# Designing a minibinder against a DUF1579 domain-containing protein

The surface covered by the binder was a face of β-sheet on the target, a DUF1579 domain-containing protein from Actinomycetes. Aromatic and aliphatic side chains filled its middle, with polar residues and loops around the rim. The 74-residue binder lay across it with helices 1 and 3.

Target sequence: MGHRLALMSDFEFLTGDWIVANRLLVHRLAGGEEEWRELDATAHCHTVFEGGANFDEIVFADGSRGCTLRLFDPATGLWSLYWSNNATGRLFPPVTGRFADGVGVFEGEEEHEGRLVKVRYIWSRVDTGTPRWEQAYSGDGGATWERNWVMDFRRP

Starting binder sequence: SLDEAIDIFLRQLLREVREQSARSGDDDGRRDAAQIQRAANDFRSSMSSMSDEEKIQKFIEIAQAYQAYRRRFR

Predicted starting complex, target first:
Amino acid sequence: MGHRLALMSDFEFLTGDWIVANRLLVHRLAGGEEEWRELDATAHCHTVFEGGANFDEIVFADGSRGCTLRLFDPATGLWSLYWSNNATGRLFPPVTGRFADGVGVFEGEEEHEGRLVKVRYIWSRVDTGTPRWEQAYSGDGGATWERNWVMDFRRP
Amino acid sequence: SLDEAIDIFLRQLLREVREQSARSGDDDGRRDAAQIQRAANDFRSSMSSMSDEEKIQKFIEIAQAYQAYRRRFR
């Protein structure tokens, strides 16, 4: 119980500046052979003093930009993560979840090519100085997951 | 920039609040929506004169108010 209430600092590792190596699956939920592309980015994350909120901007080498707002809810012990970008942003609904044993798992729903799919974010390696974020989609209600985006972070 | 990123979120937040308020018809919901709208628009008007720390603090306050508003419609 007290352990969960102390978890407002879960995202303190992310504070500051990052160089981000992105790998993106080109054809998502399409079957067939997988093709991945690489895209460099930089990011900066601001945290509120007590850790219960943070906000970042990521700027990709192709000129696109994304923002994530992360809010901790002490009543539920869950984080809500709101993503948007400057092209087709989806701010609502957020993905929600928590950290356990150094791994954060967050789930929600997203529109993909006109249909609703399940989306999952995973944060890992958060105590190493080189954290990783991964996104996966499920087109079958969460029975199977296809990872489609990996971000590897390092300090400049 | 930080200002651009915050503005993207505030514009989307204001759109969501306006749409929910129009569907609701609820007097308490309209009051809460109006308070969020006022705070967000006032912040957008003054943001350029604030330090980055002040901007982030104010932005998070508004976002938390929105999250609380949103819960009443779940």

At the start, binder F9 on helix 1 sat among target F55, C67, L69, Y82 and L91, while binder Q12 hydrogen-bonded to target S84. On helix 3, binder I56, F59 and I60 covered a strip from target H46 and V48 to L69 and L71, and binder Q67 hydrogen-bonded to target S80.

Every complex described here was a computed model, and every binding outcome a prediction rather than a measurement. Each variant was made from the best binder so far, called the parent, and compared with it.

## 1. A5L+F9K+L13Y+R70Y

A5L+F9K+L13Y+R70Y was predicted to diminish binding. The variant could not be placed reliably on the target. In the parent, binder F9 lay among target F55, L69, Y82 and L91, so putting a charged lysine in that oily setting was a likely cause, though it was not tested alone.

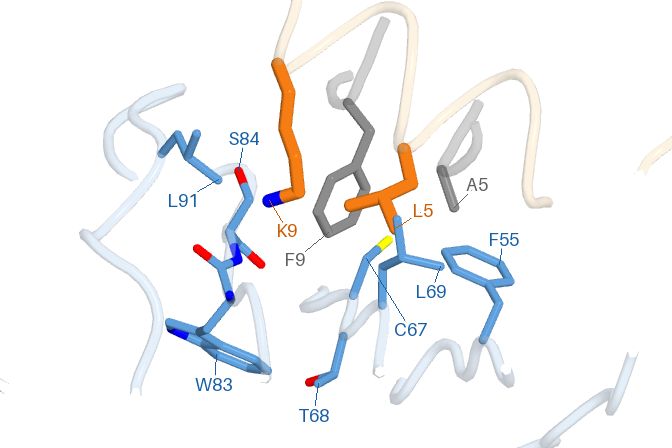
F9K and A5L near target F55, C67, L69 and L91, with old side chains gray, new ones orange and target residues blue. Only one of the repeated predictions is pictured each time, with dashes for its possible hydrogen bonds; the discussion ignores those that don't recur across predictions.

## 2. E53D

E53D left predicted binding about the same. Neither glutamate nor the shorter aspartate at this helix 3 position kept in contact with the target, and the charge was preserved.

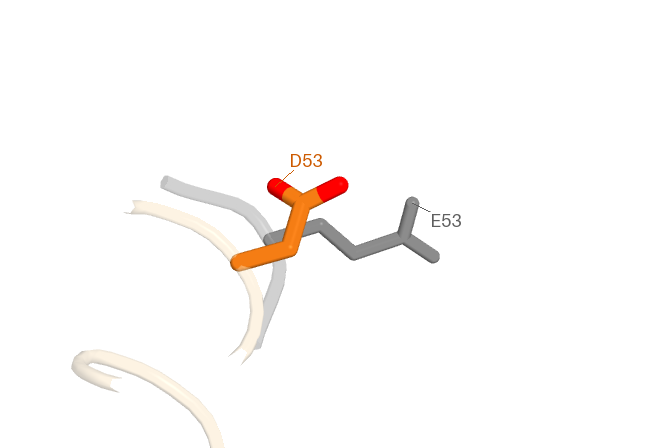
E53D, with no target residue near enough to draw.

## 3. A5M+I60V+R70L

With A5M+I60V+R70L, binding was predicted to hold steady. Binder position 5 kept target F55 and exchanged target E57 for C67. Binder V60 only grazed target L71, whereas isoleucine had rested against target A53, L69 and L71. Binder L70 made no lasting contact, and binder F9 lost target F55. Gains and losses may have offset each other.

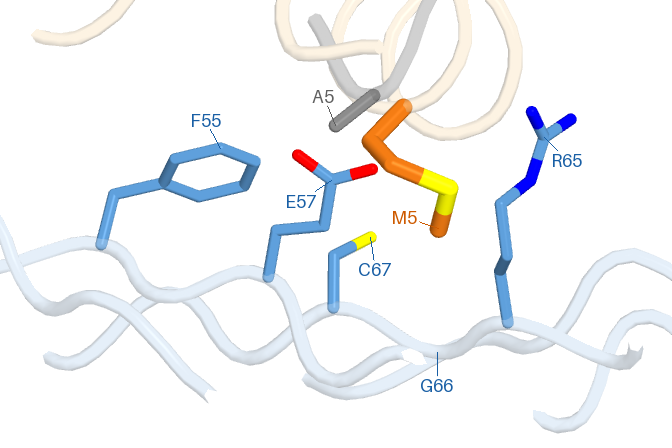
A5M beside target F55, E57 and C67.

## 4. L2R+Y66K+Q67H+R71K

L2R+Y66K+Q67H+R71K was predicted to diminish binding sharply, and no dependable bound arrangement emerged. Binder L2 had touched target H46 and F55, binder Y66 had leaned on target F92, and binder Q67 had bonded to target S80. Placing charges against aromatic surface may have contributed, as may losing the glutamine.

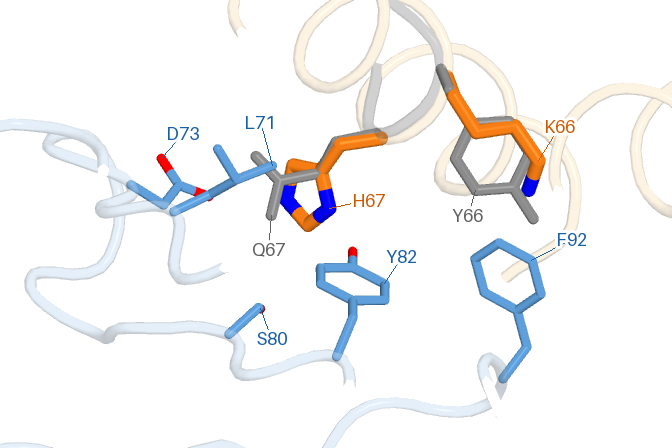
Q67H and Y66K laid onto the parent's pose, near target L71, S80, Y82 and F92.

## 5. Q67R

On its own, Q67R was predicted to diminish binding. The parent's glutamine on helix 3 hydrogen-bonded to target S80, but the variant's placement was too uncertain to assign contacts. The site may suit a neutral amide better than a longer, charged side chain.

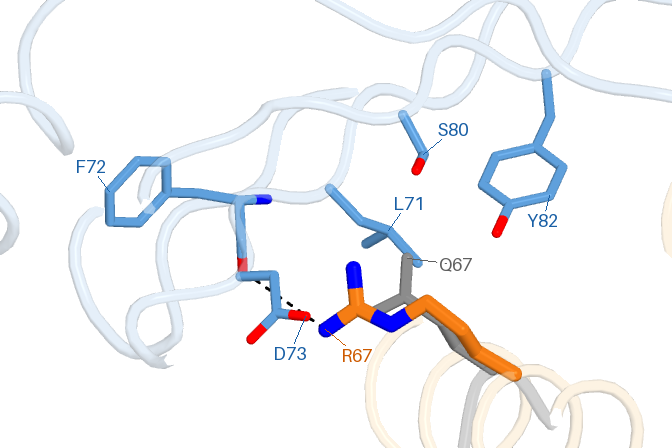
Q67R near target D73, S80 and Y82.

## 6. F59I+A63M+Q64M

The helix 3 changes F59I+A63M+Q64M were predicted to diminish binding. Binder F59 had covered target F55 and L69, while binder A63 and Q64 skimmed target L69 and L71, respectively. Without a trustworthy model of the new complex, the cause remained unresolved.

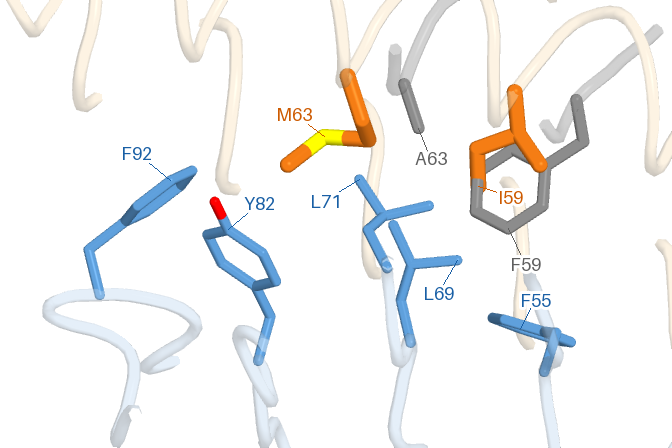
A63M and F59I near target F55, L69, L71 and Y82.

## 7. F59P

F59P made no appreciable difference to predicted binding. Proline gave up the ring's contacts with target F55 and L69, and binder F9 lost target T68 and S84. Proline also tends to disrupt helices, so neither the contacts nor the chemistry explained this tolerance.

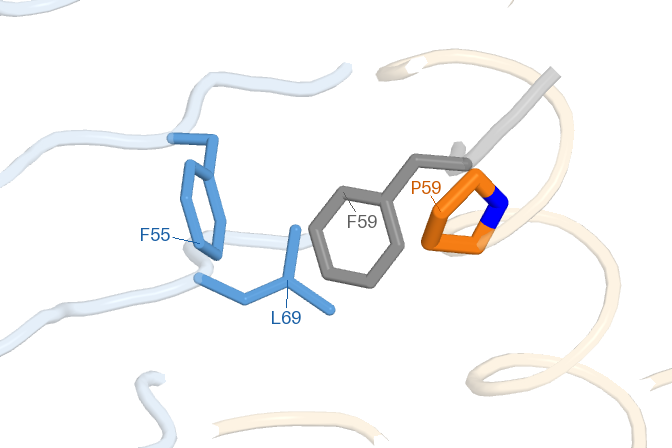
F59P beside target F55 and L69.

## 8. I8M+D52S+F59L

I8M+D52S+F59L was predicted to boost binding greatly, and it replaced the starting design as the parent. On helix 1, isoleucine had only brushed target S84 and N86, whereas the longer, flexible methionine lay against target G66, C67, N85 and N86. Binder L59 kept the contacts with target F55 and L69, and binder position 52 stayed off the interface.

Elsewhere, binder L13 met target L91, binder R15 hydrogen-bonded to the backbone of target G89, and binder E16 formed a salt bridge with target R90. Binder F9 lost target T68 and S84. Methionine's reach offered a plausible explanation, but no variant separated the three changes.

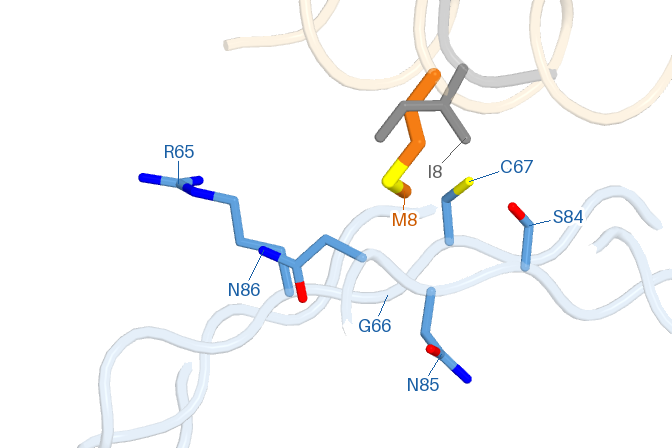
I8M among target G66, C67, N85 and N86.

## 9. Q12N

Q12N was predicted to boost binding and was carried forward. Like glutamine, asparagine hydrogen-bonded to target S84 and the backbone of target N85, and touched target G89, R90 and L91.

The differences appeared nearby. Binder M8 reached target R65, and binder R15 gained a hydrogen bond to the backbone of target T88, although binder E4 also approached the similarly charged target E57. The shorter amide may have let helix 1 settle closer while preserving its polar partners.

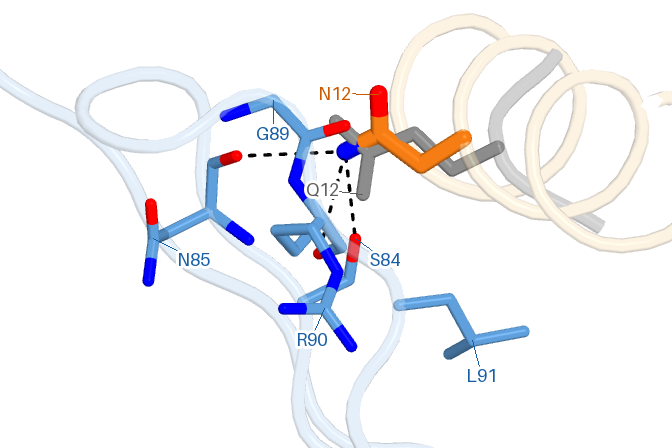
Q12N with target S84, N85, G89, R90 and L91.

## 10. A22K

Binding was predicted to diminish with A22K. Neither side chain at this helix 1 position engaged the target, but binder R15 lost its bond to the backbone of target T88. The effect was presumably indirect, and the contacts did not show how it arose.

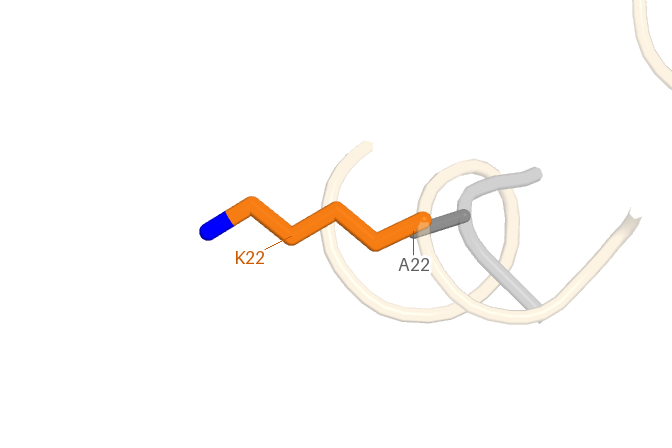
A22K, with no target residue within drawing range.

## 11. E53D+I56V+Q57E+I60V

Together, E53D+I56V+Q57E+I60V were predicted to boost binding, and this variant became the parent. Binder positions 53 and 57 on helix 3 joined the interface: the aspartate hydrogen-bonded to target H46, and the glutamate lay against target V48 and F49. Binder V56 kept target V48 while trading target F55 for H46. Binder V60 retained target A53 and L71 and added target F49.

The smaller valines may have let the helix fit this edge of the sheet more closely. E53D and I60V had appeared in variants 2 and 3 without predicted benefit, so any contribution from them probably depended on context.

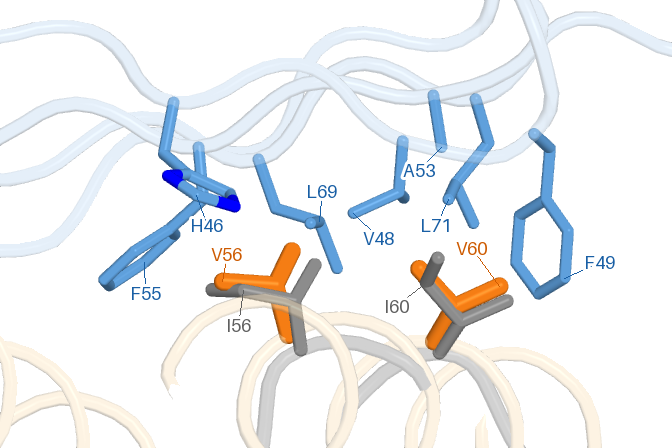
I60V and I56V against target H46, V48, F49, A53 and L71.

## 12. A63L

Predicted binding was essentially unchanged by A63L, which was not kept. Alanine on helix 3 had scarcely reached target L69 and L71, while leucine pressed against them and target Y82. Neighboring binder residues also gained contacts, but binder R70 lost target P94. Extra hydrophobic contact did not guarantee a predicted gain.

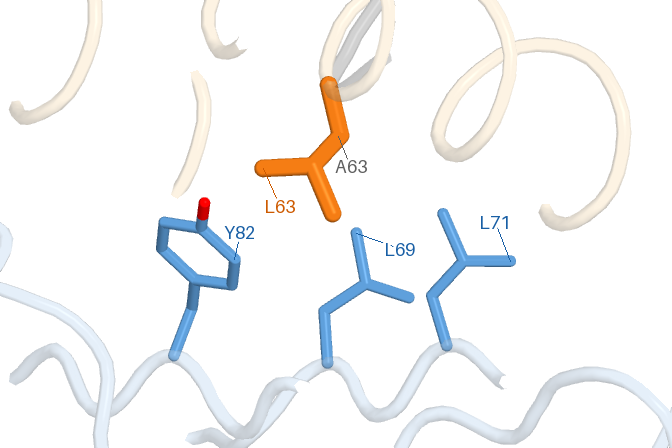
A63L beside target L69, L71 and Y82.

## 13. A5L+M8W+Q67L

A5L+M8W+Q67L was predicted to diminish binding greatly. The larger binder L5 and W8 kept their predecessors' contacts and added target C67 and R65, respectively. Binder L67 touched target Y82 and F92 but could not make the hydrogen bond that glutamine made to target Y82 in this parent.

Hydrogen bonds also disappeared between the backbone of binder S1 and target E57, and between binder N12 and the backbone of target N85. The added bulk may have displaced helix 1, gaining nonpolar contact at the expense of polar fit.

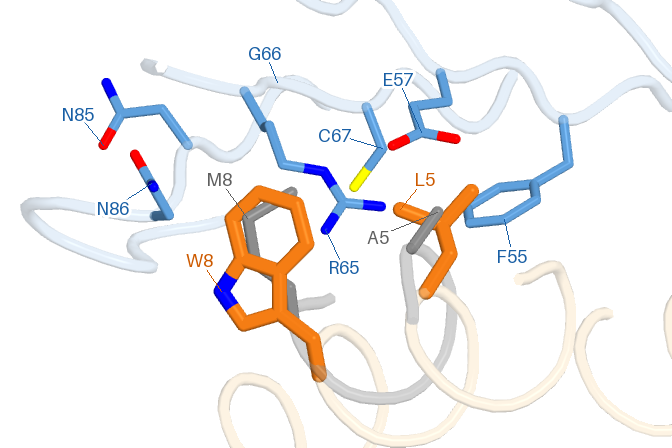
M8W and A5L near target F55, E57, R65, C67 and N85.

## 14. E19R

The charge reversal E19R had little effect on predicted binding. It removed this helix 1 position's salt bridge to target R90, and binder E16 lost its own. However, binder R15 no longer sat near that positive charge, and binder N12 gained a bond to the backbone of target R90, which may have compensated.

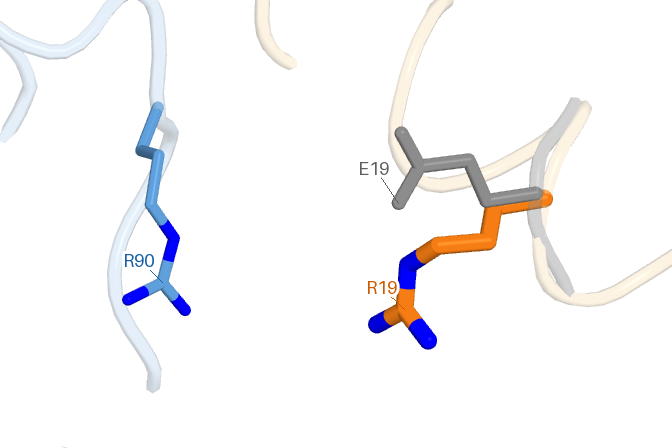
E19R and target R90.

## 15. I6V+F9L+N12Q+L59R

For I6V+F9L+N12Q+L59R, binding was predicted to diminish steeply, with no reliable placement of the binder. In the parent, binder I6, F9 and L59 all converged on target F55. Shrinking the first two and charging the third probably disrupted this hydrophobic cluster. N12Q also reversed the change favored in variant 9.

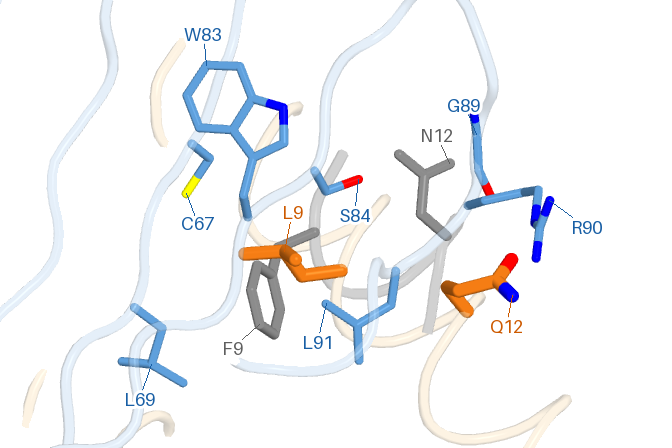
F9L and N12Q near target C67, L69, S84 and L91.

## 16. S45A

S45A was predicted to leave binding much as it was. The position lay on binder helix 2, where neither serine nor alanine had a persistent target partner.

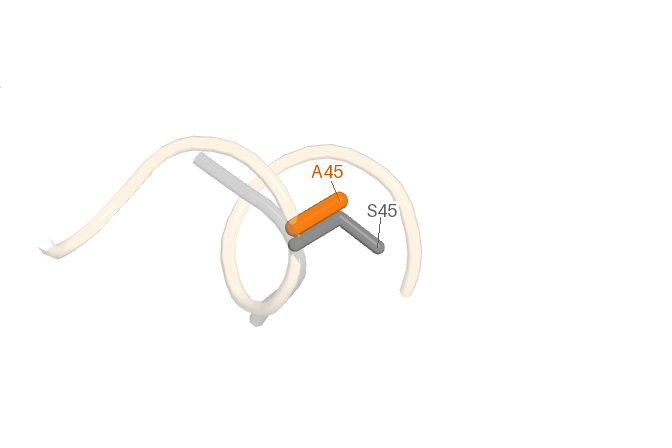
S45A, with no target residue close enough to show.

## 17. R15T

No clear shift in binding was predicted for R15T. Arginine on helix 1 had hydrogen-bonded to the backbone of target T88 and G89, while the short threonine made no regular contact. Arginine had also lain against target R90, so relief of charge repulsion may have balanced the lost bonds.

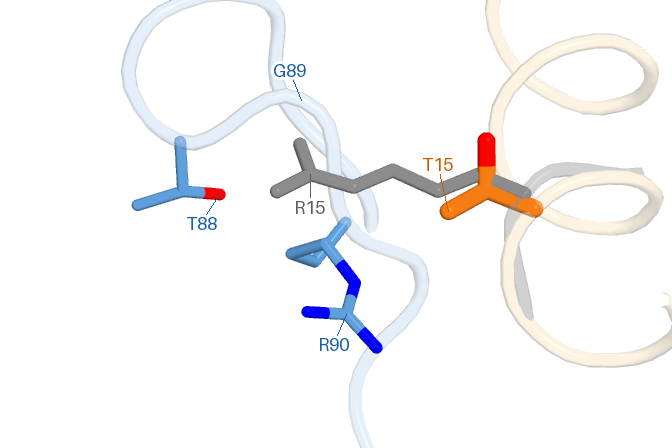
R15T near target T88, G89 and R90.

## 18. L2I+N12L+E19V+E57N

L2I+N12L+E19V+E57N was predicted to diminish binding substantially. Binder L12 still touched target G89, R90 and L91, but lacked the amide that had bonded to target S84 and N85. Binder position 2 shifted from target F55 to H46, binder V19 could not pair with target R90, and binder N57 lost target F49. The backbone bond from binder S1 to target E57 also went.

Since variant 14 had tolerated losing the salt bridge, unsatisfied polar groups around binder position 12 seemed a likelier cause, though this was not isolated.

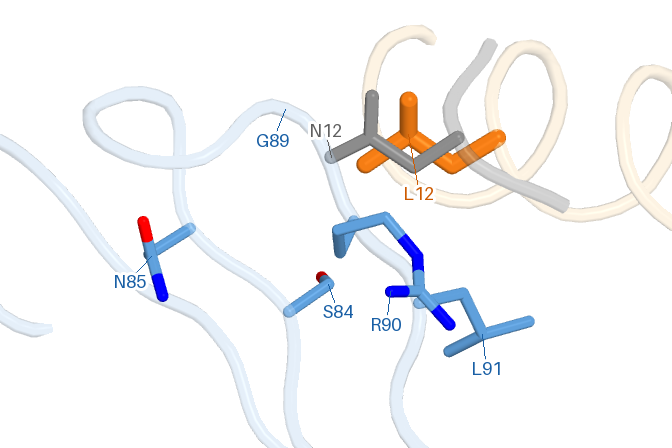
N12L among target S84, N85, G89, R90 and L91.

## 19. F9L+R15Q+E57L+L59Q

The combination F9L+R15Q+E57L+L59Q was predicted to diminish binding strongly. Binder L9 kept target F55, C67 and L91 but lost target L69 and Y82, which the larger ring had reached. The polar binder Q59 held target F55 but also lost target L69. Binder Q15 disengaged from the target, binder L57 and V60 lost target F49, and binder E19 lost its salt bridge. Poorer coverage of the hydrophobic middle was a plausible explanation.

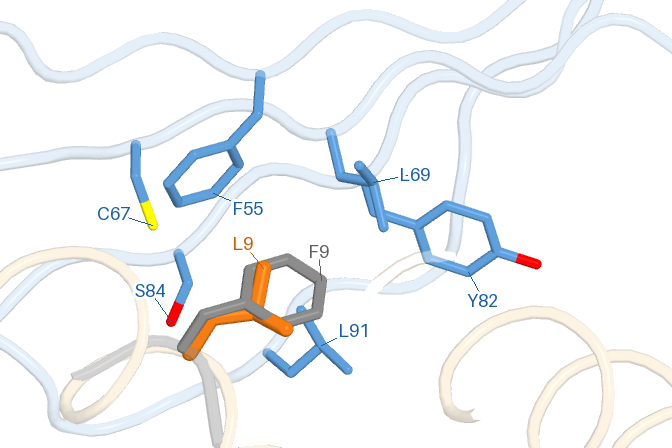
F9L among target F55, C67, L69, Y82 and L91.

## The resulting design

Variant 11 was the best design overall, with predicted binding far stronger than at the start. It carried I8M+D52S+F59L from variant 8, Q12N from variant 9, and its own E53D+I56V+Q57E+I60V.

Final binder sequence: SLDEAIDMFLRNLLREVREQSARSGDDDGRRDAAQIQRAANDFRSSMSSMSSDEKVEKLVEIAQAYQAYRRRFR

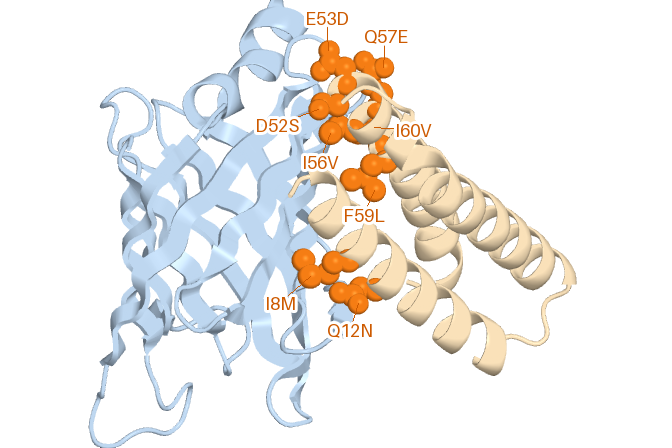
The whole final complex, with the target pale blue, the binder pale orange and side chains that differ from the start as orange spheres.

## What this target wants from a binder

The predictions favored a covered hydrophobic center with well-fitted polar groups around it. On helix 1, that meant phenylalanine at binder position 9, spanning target F55, C67, L69, Y82 and L91, and a flexible methionine at position 8, reaching target N85 and N86. Binder position 12 did best with a short amide bonding to target S84 and N85, and Q12N was the only change predicted to boost binding by itself.

On helix 3, the favored combination had valines at binder positions 56 and 60 and acidic residues at 53 and 57, along target H46, V48 and F49. Leucine suited binder position 59, although proline's tolerance in the starting design left its importance uncertain. Glutamine was preferred at binder position 67, where it could hydrogen-bond to target S80 or Y82. Binder positions 15 and 19 each tolerated a replacement despite their polar contacts.

The predictions argued directly against arginine at binder position 67 and lysine at 22. Less directly, through combined changes, they argued against shrinking or charging position 9, putting polar or charged residues at 59, enlarging 5 and 8 together, and replacing the amides at 12 or 67 with leucine.